Fitting a Nanobody to a B Box Protein from Thermoprotei

How does a binder cover exposed leucines and isoleucines when charged side chains lie close by? Hydrocarbon gains from being buried, while a charge resists losing its water unless it finds a partner. This site on a B box-type domain-containing protein from Thermoprotei presents both kinds of surface.

Target sequence: MYCEICGKKIRKVKRCKMCGRIVCESDFDEIKKICKICSLTLCELCEKQLAIGYCQRCEKLVCEDCSVKINAGYLCKNCYAYLER

Starting nanobody: QVQLVESGGGLVQPGGSLRLSCVASGFTYDPGYVIVFGWFRQAPGKEREGLSLITGERRPRTSYSDSVKGRFTISRDNAKNTVYLQMNSLKPEDTAVYYCVAFRVPGIRIYSYWGQGTQVTVSS

Predicted complex (target, then binder):
């Protein structure tokens, strides 16, 4: 069995709950039960879904559900609400 | 086309320092995905090992393996589309080919792109 992030041969595999990758222990976040790639790219508002980009105002990573699409990219829903005032 | 080109490898004595560079080009920065850059290495007869990851340009989030934490530092230069690995306190065990990697992280799938590698040799 080979780690899908680093490519090393492993006997005790970890499966990322988010992307489904089979990874070694060193590429796995044991607290979140996801691989380190997914852990680093979680939405900073909900921490439950992978980000699809950055908020154009606050630069937080945001998932589809926590963002509003604008012409130039995304705003997080907090920044969108702020600018609508 | 996506290209990652590493440079800065070479021969260095134990305890020395090197800075690796990775120039990234050809990325489409469309909404809908995030790019994570990283450094991996592979020593002769060993499996490939992940060293460090970095996201974002203004608010970078970073991660390090236990084997290099405290000795290696990953960073980015937005203006040059370049990712760096500063390697300090080098040991003979750090001798390897070092690879720059980019992970394109859409909401469902992750795609990876690898450079050709640069040799680092730590020897007396």
């Amino acid at each position: 069995m080979y780690c899908e992030i680093c490519g090393k041969k492993i006997r005790k595999v970890k499966r990322c709950k988010m992307c489904g990758r089979i990874v070694c222990e060193s590429d796995f976040d044991e607290i979140k039960k996801i691989c380190k790639i997914c852990s680093l790219t979680l939405c900073e508002l909900c921490e439950k879904q992978l980000a699809i980009g950055y908020c154009q105002r606050c630069e937080k990573l945001v998932c589809e559900d926590c963002s509003v699409k604008i012409n130039a990219g995304y705003l997080c829903k907090n920044c969108y609400a702020y600018l609508e005032r | 086309q996506v290209q990652l080109v590493e440079s800065g490898g070479g021969l260095v004595q134990p305890g020395g320092s090197l800075r690796l560079s990775c120039v990234a080009s050809g990325f489409t920065y469309d909404p809908g995905y995030v790019i994570v850059f990283g450094w991996f290495r592979q020593a002769p007869g060993k499996e490939r090992e992940g060293l460090s990851l970095i996201t974002g340009e203004r608010r970078p989030r970073t991660s390090y393996s236990d084997s290099v934490k405290g000795r290696f530092t990953i960073s980015r230069d937005n203006a040059k589309n370049t990712v760096y690995l500063q390697m300090n306190s080098l040991k003979p065990e750090d001798t390897a080919v070092y690879y720059c990697v980019a992970f394109r992280v859409p909401g469902i799938r992750i795609y990876s792109y690898w450079g050709q590698g640069t040799q680092v040799t730590v020897s007396s």

All structures and binding changes here are computed, not measured. Each variant is compared with the parent sequence, meaning the best design so far. Numbering runs sequentially along each chain, and residues belong to the binder unless marked as the target's.

Q: In G32L+I110F, CDR1's Gly32 starts with a backbone hydrogen bond to target Ile52, and CDR3's Ile110 lies against target Arg21 and Ile37. Is this variant predicted to outperform the parent sequence?

A: No, it is on par. Leu32 meets target Gly73 and Tyr74, and Phe110 exchanges target Ile37 for Ile5, so gains may offset losses.

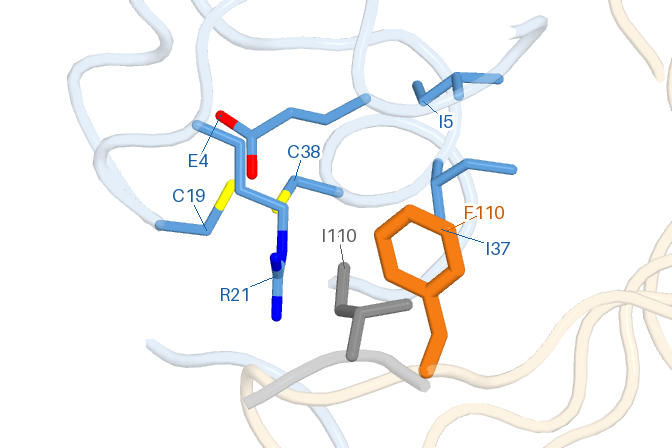
I110F, old side chain gray and new orange, with target residues including Ile5, Arg21 and Ile37 in blue. The close-ups each come from a single predicted structure, whose polar contacts are dashed; the text follows the consensus of the predictions, so the two can differ.

Q: L53M+G56A+T62W alters CDR2, where Leu53 touches target Lys36, Ile37 and Leu40, Gly56's backbone hydrogen-bonds to target Tyr54, and Thr62 grazes target Leu40. Is binding predicted to tighten?

A: No, it is expected to weaken. Met53 loses target Lys36, Ala56 loses the hydrogen bond, and Trp62 adds little. Either loss could contribute.

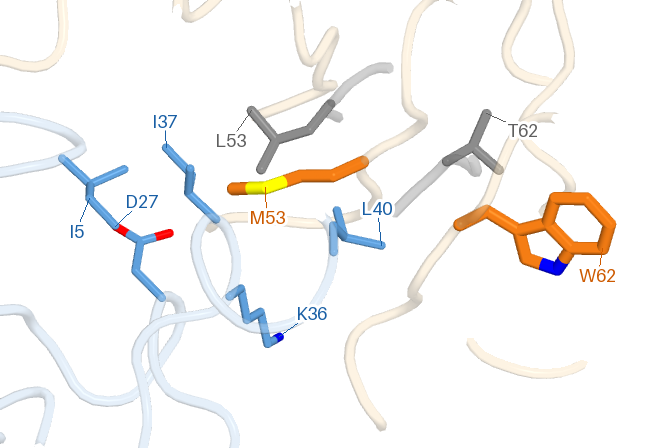
L53M+T62W near target Lys36, Ile37 and Leu40.

Q: Does G32Y, replacing the glycine hydrogen-bonded to target Ile52, damage the modelled interface?

A: No, predicted binding holds. Tyr32 trades that bond for contacts along the target stretch from Lys69 to Tyr74, including hydrogen bonds to its backbone. These may merely repay the cost of displacing water.

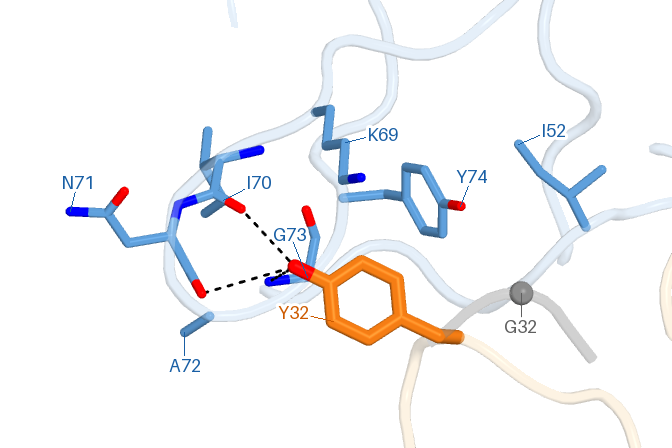
G32Y beside target Ile52 and Lys69 through Tyr74, with the old binder laid onto the new pose.

Q: L53N+R59K replaces the leucine on target Lys36, Ile37 and Leu40, and a CDR2 arginine paired with target Glu44. Does it beat the parent sequence in predicted binding?

A: No, it falls far behind. Asn53 retains only target Leu40, and Lys59 loses the salt bridge. A polar amide probably suits this hydrophobic helix poorly, though the variant does not separate the substitutions.

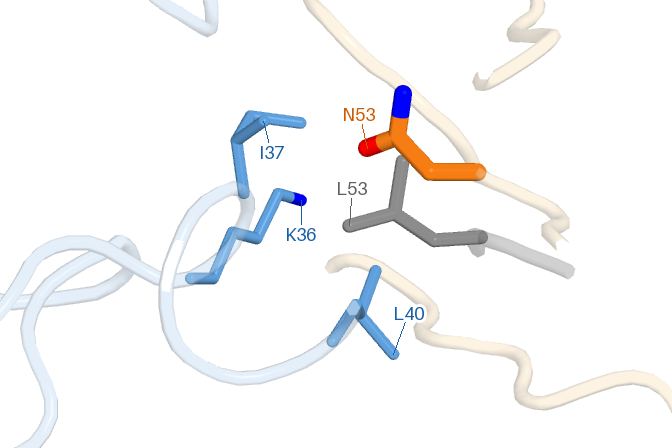
L53N against target Lys36, Ile37 and Leu40.

Q: G32F+R58Y changes the glycine bonded to target Ile52 and a CDR2 arginine salt-bridged to target Glu59. Is it expected to bind more tightly?

A: No, about as tightly. Phe32 rests on target Lys69 and Ala72 through Tyr74, while Tyr58 touches target Glu59 without pairing charges. New packing may balance the lost bridge, or neither may matter much.

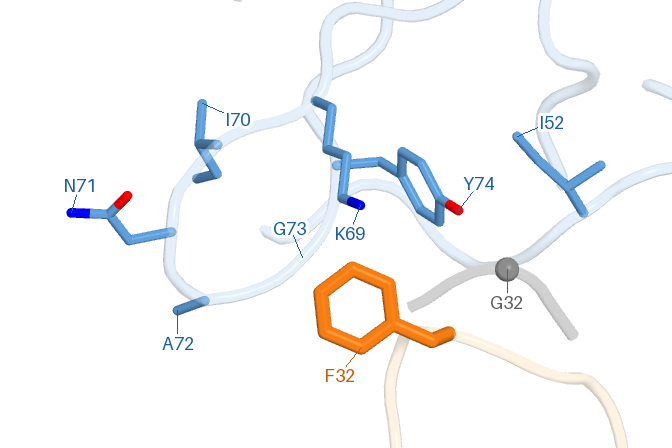
G32F near target Lys69, Ala72, Gly73 and Tyr74.

Q: G32K+V34L+G56V replaces the glycines bonded to target Ile52 and Tyr54, plus CDR1's Val34, which sits on target Gly53, Tyr54 and Leu61. Is the interface harmed?

A: Yes, predicted binding suffers. Lys32 makes only glancing contacts, Leu34 shifts from target Leu61 toward Thr41 and Ala51, and Val56 loses the hydrogen bond. Arg59's salt bridge also goes. Extra bulk around target Tyr54 may displace the loops.

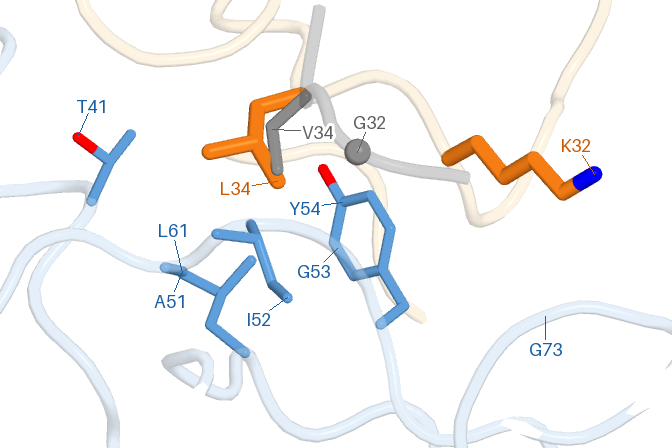
V34L+G32K near target Ile52, Tyr54 and Leu61.

Q: Is G32K alone, at the glycine bonded to target Ile52, predicted to outperform the parent sequence?

A: No, they are level. Lys32 only brushes target Ile52 and Tyr74. This tolerance points to V34L, G56V or the combination as the source of the preceding loss.

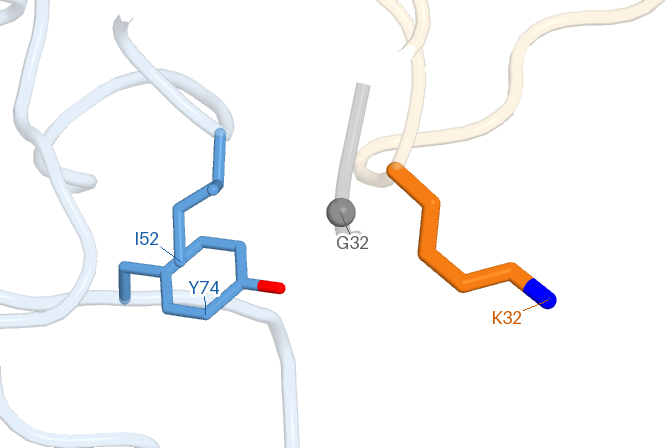
G32K beside target Ile52 and Tyr74.

Q: I54M+T55M changes two CDR2 residues at target Leu40, which Ile54 grazes and Thr55 rests against. Does the model have it binding more tightly?

A: No, less tightly. Met55 reaches target Leu40, Thr41 and Leu61, but Met54 has no lasting contact and Arg58 loses its salt bridge. Replacing two beta-branched residues with long, flexible ones may reshape the loop.

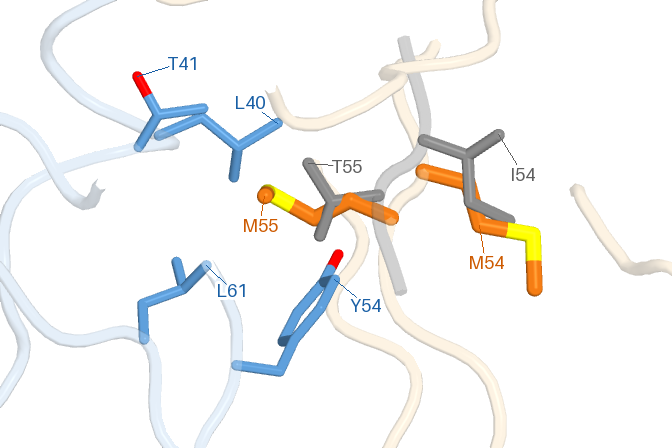
I54M+T55M near target Leu40, Thr41, Tyr54 and Leu61.

Q: F37Y+T55V+G107L replaces the threonine on target Leu40, along with CDR1's Phe37 and CDR3's Gly107, which lack stable target contacts. Does it damage the interface?

A: No, predicted binding benefits, and this becomes the parent sequence. Val55 touches target Leu40 and Leu61, while Tyr37 and Leu107 stay clear. Exchanging threonine's hydroxyl for a methyl plausibly suits those leucines without adding bulk, but the credit belongs to the set.

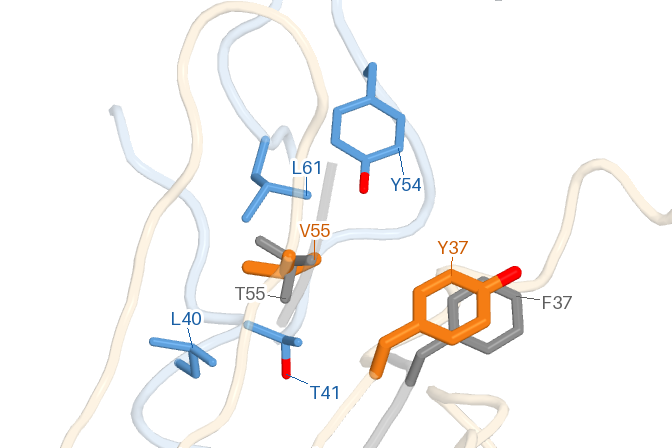
T55V+F37Y with target Leu40, Thr41, Tyr54 and Leu61.

Q: G32R+R59K+I110T alters a glycine now grazing target Ile52, the arginine paired with target Glu44, and the isoleucine on target Arg21 and Ile37. Is it predicted to surpass the parent sequence?

A: No, performance is similar. Arg32 meets target Ala72 and Tyr74, Lys59 disengages, and Thr110 hydrogen-bonds to target Arg21. The new contacts may compensate for the old.

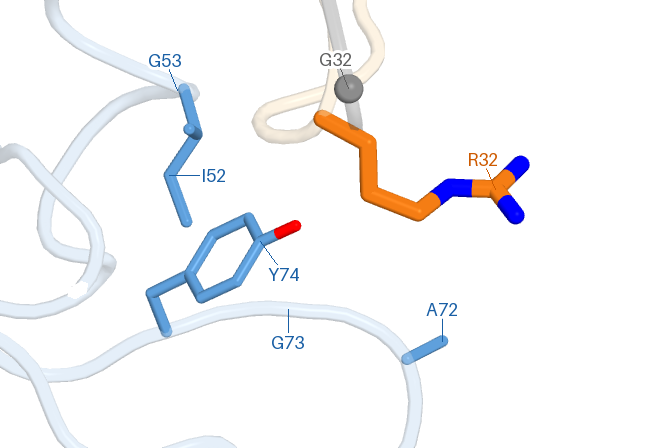
G32R near target Ile52, Ala72 and Tyr74, with the old binder laid onto the new pose.

Q: I35V+V36F falls in CDR1, where Ile35 skims target Tyr54 and Val36 contacts target Ile37. Is tighter binding expected?

A: No, predicted binding is far weaker. Val35 has no stable contact, and Phe36 covers target Ile37 and Leu40, which Leu53 and Val55 respectively lose. The ring probably crowds its neighbours off the helix, although I35V may contribute.

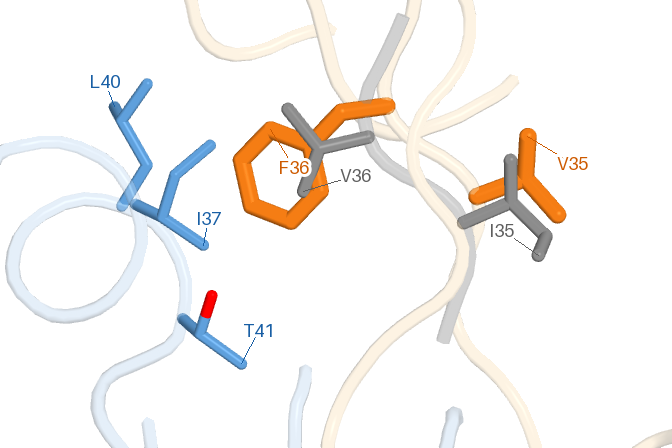
I35V+V36F near target Ile37, Leu40 and Thr41.

Q: Does L107F, at a CDR3 leucine with no persistent target contact, harm the interface?

A: No, computed binding holds. Phe107 also finds no partner, so its ring presumably has little to offer in this pose.

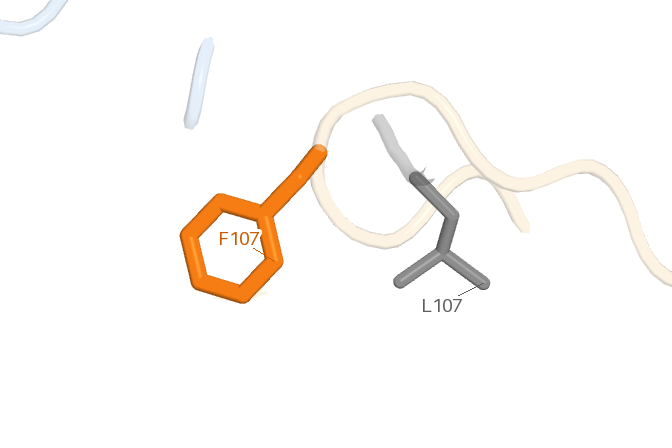
L107F, with no target residue near enough to draw.

Q: Is I110L, changing the isoleucine on target Arg21 and Ile37, predicted to outdo the parent sequence?

A: No, it ranks about equally. Leu110 moves onto target Ile5, apparently exchanging one serviceable contact surface for another.

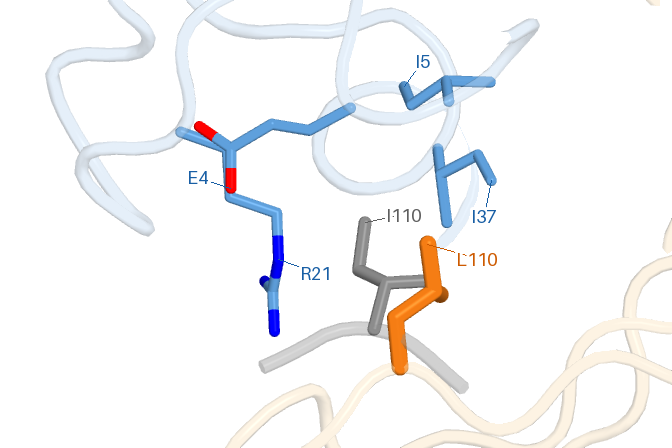
I110L among target Glu4, Ile5, Arg21 and Ile37.

Q: R59K alone replaces the arginine that pairs with target Glu44 but lies near target Lys60. Is it modelled to bind more tightly?

A: No, just as tightly. Lys59 leaves the target, while Arg61 gains a salt bridge to target Glu47. That bridge and reduced repulsion may cover the loss. The result also suggests that L53N drove the large drop in L53N+R59K.

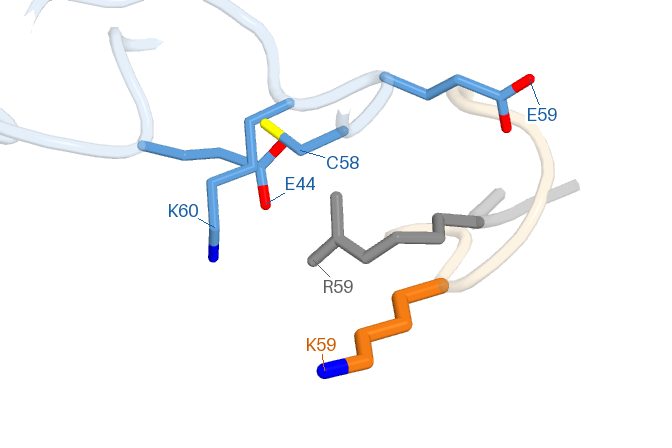
R59K near target Glu44, Glu59 and Lys60.

Q: D30E+R109D changes CDR1's Asp30, which has no lasting target contact, and CDR3's Arg109, which brushes target Arg21. Does the interface suffer?

A: No, predicted binding improves, and both substitutions join the parent sequence. Neither new residue holds a contact, though Gly32's backbone now bonds to target Tyr74. Reversing a positive charge near target Arg21 may relieve repulsion, but its effect is not separated from that of D30E.

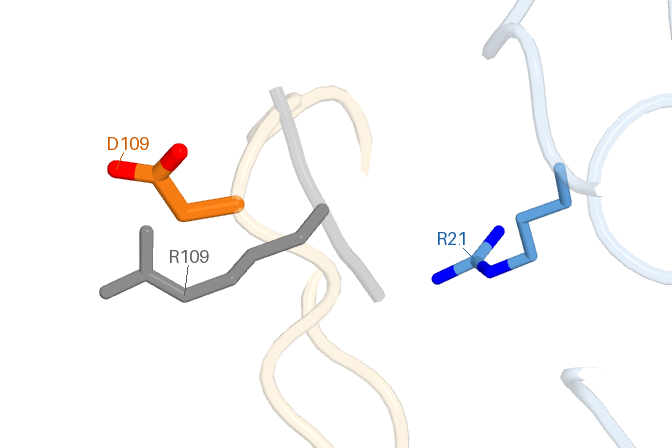
R109D near target Arg21.

Q: P106K replaces a CDR3 proline resting on target Leu50 and Ile52. Is it predicted to outperform the parent sequence?

A: Yes, and it is carried forward. Lys106 has no stable partner, but Leu107 now reaches target Leu50, Ile108 target Cys19, and framework Phe40 target Asp27, while some CDR1 contacts lapse. Removing proline's backbone constraint may let CDR3 settle more favorably.

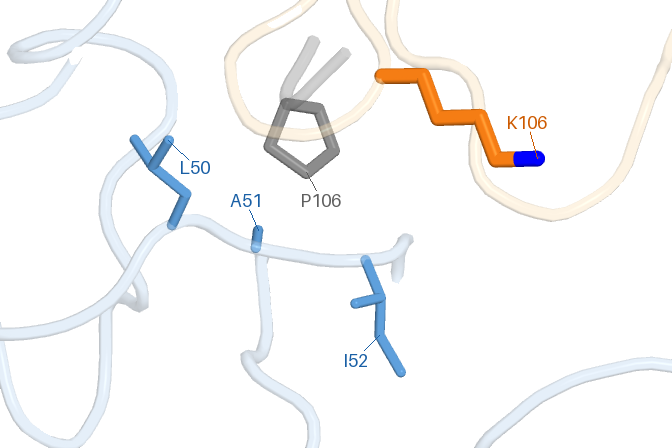
P106K beside target Leu50, Ala51 and Ile52.

Q: Does L107Y, at the leucine now touching target Leu50, tighten predicted binding?

A: No, it weakens it. Tyr107 still touches target Leu50, so the contacts do not explain the decline.

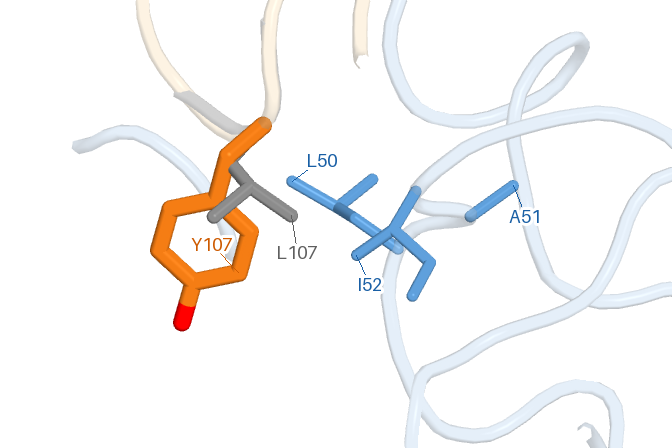
L107Y beside target Leu50, Ala51 and Ile52.

Q: Does R59N, removing the charge paired with target Glu44 and close to target Lys60, damage the interface?

A: No, binding is expected to hold. Asn59 only grazes target Cys58, while Arg61 adds contacts with target Leu40, Leu42 and Glu47. As with R59K, this nearby arginine may compensate.

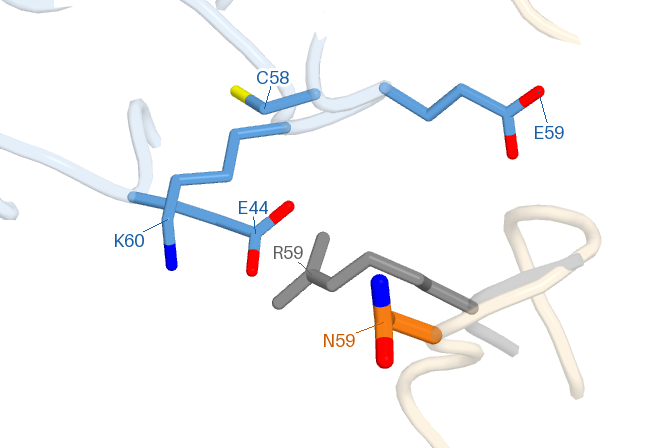
R59N near target Glu44, Cys58 and Lys60.

Q: R61Y replaces a CDR2 arginine that hydrogen-bonds to target Leu40's backbone, touches target Glu44 and sits near target Lys32. Is it predicted to beat the parent sequence?

A: No, it underperforms. Tyr61 lies against target Leu40 but loses the hydrogen bond and the glutamate contact. Arginine's polar interactions seem to outweigh any repulsion from the lysine.

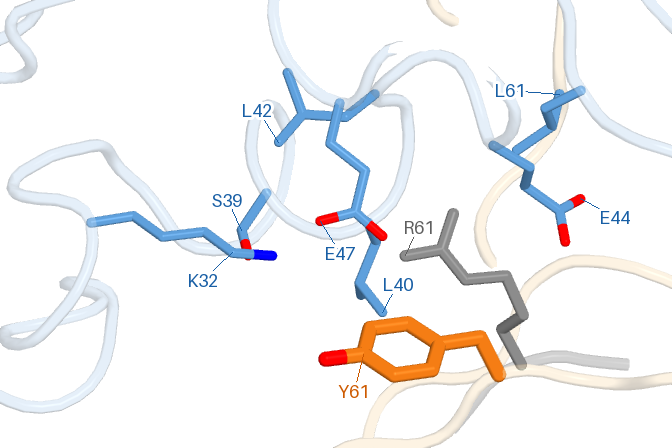
R61Y near target Lys32, Leu40, Glu44 and Glu47.

The best design overall carries D30E+F37Y+T55V+P106K+G107L+R109D, and its predicted binding is far better than the start's, with a confidently modelled interface.

Final sequence: QVQLVESGGGLVQPGGSLRLSCVASGFTYEPGYVIVYGWFRQAPGKEREGLSLIVGERRPRTSYSDSVKGRFTISRDNAKNTVYLQMNSLKPEDTAVYYCVAFRVKLIDIYSYWGQGTQVTVSS

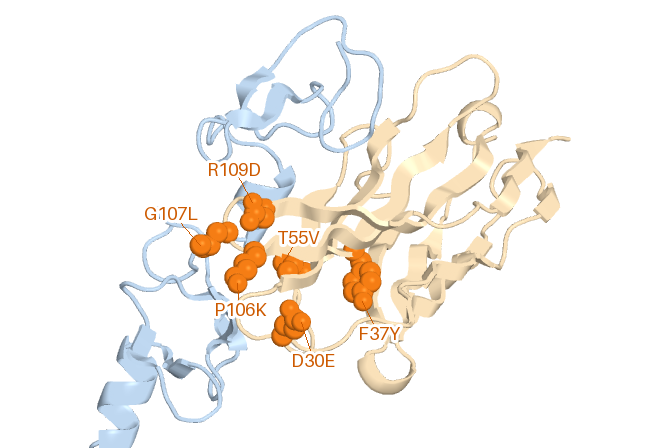
The final complex, with the target pale blue, the binder pale orange and the substituted side chains as orange spheres.

The predictions favor compact hydrophobic side chains against target Ile37, Leu40, Tyr54 and Leu61: leucine at binder position 53 and valines at 34, 36 and 55, with Gly56 supplying a backbone hydrogen bond. Variants that put a polar residue at 53 or added bulk in this cluster fare worse, though each carries several substitutions. Phe103 and the framework residues Phe40 and Trp114 extend the interface over target Ile5 and Cys6, but are untested.

Around that core, the predictions favor arginine at 61 and leucine at 107 over tyrosine at either, and lysine over proline at 106. Asp109 is favored together with Glu30, and Tyr37 as part of its set. Positions 32, 59 and 110 accept varied side chains without predicted gain, so extra contacts there are no reason in themselves to prefer a design.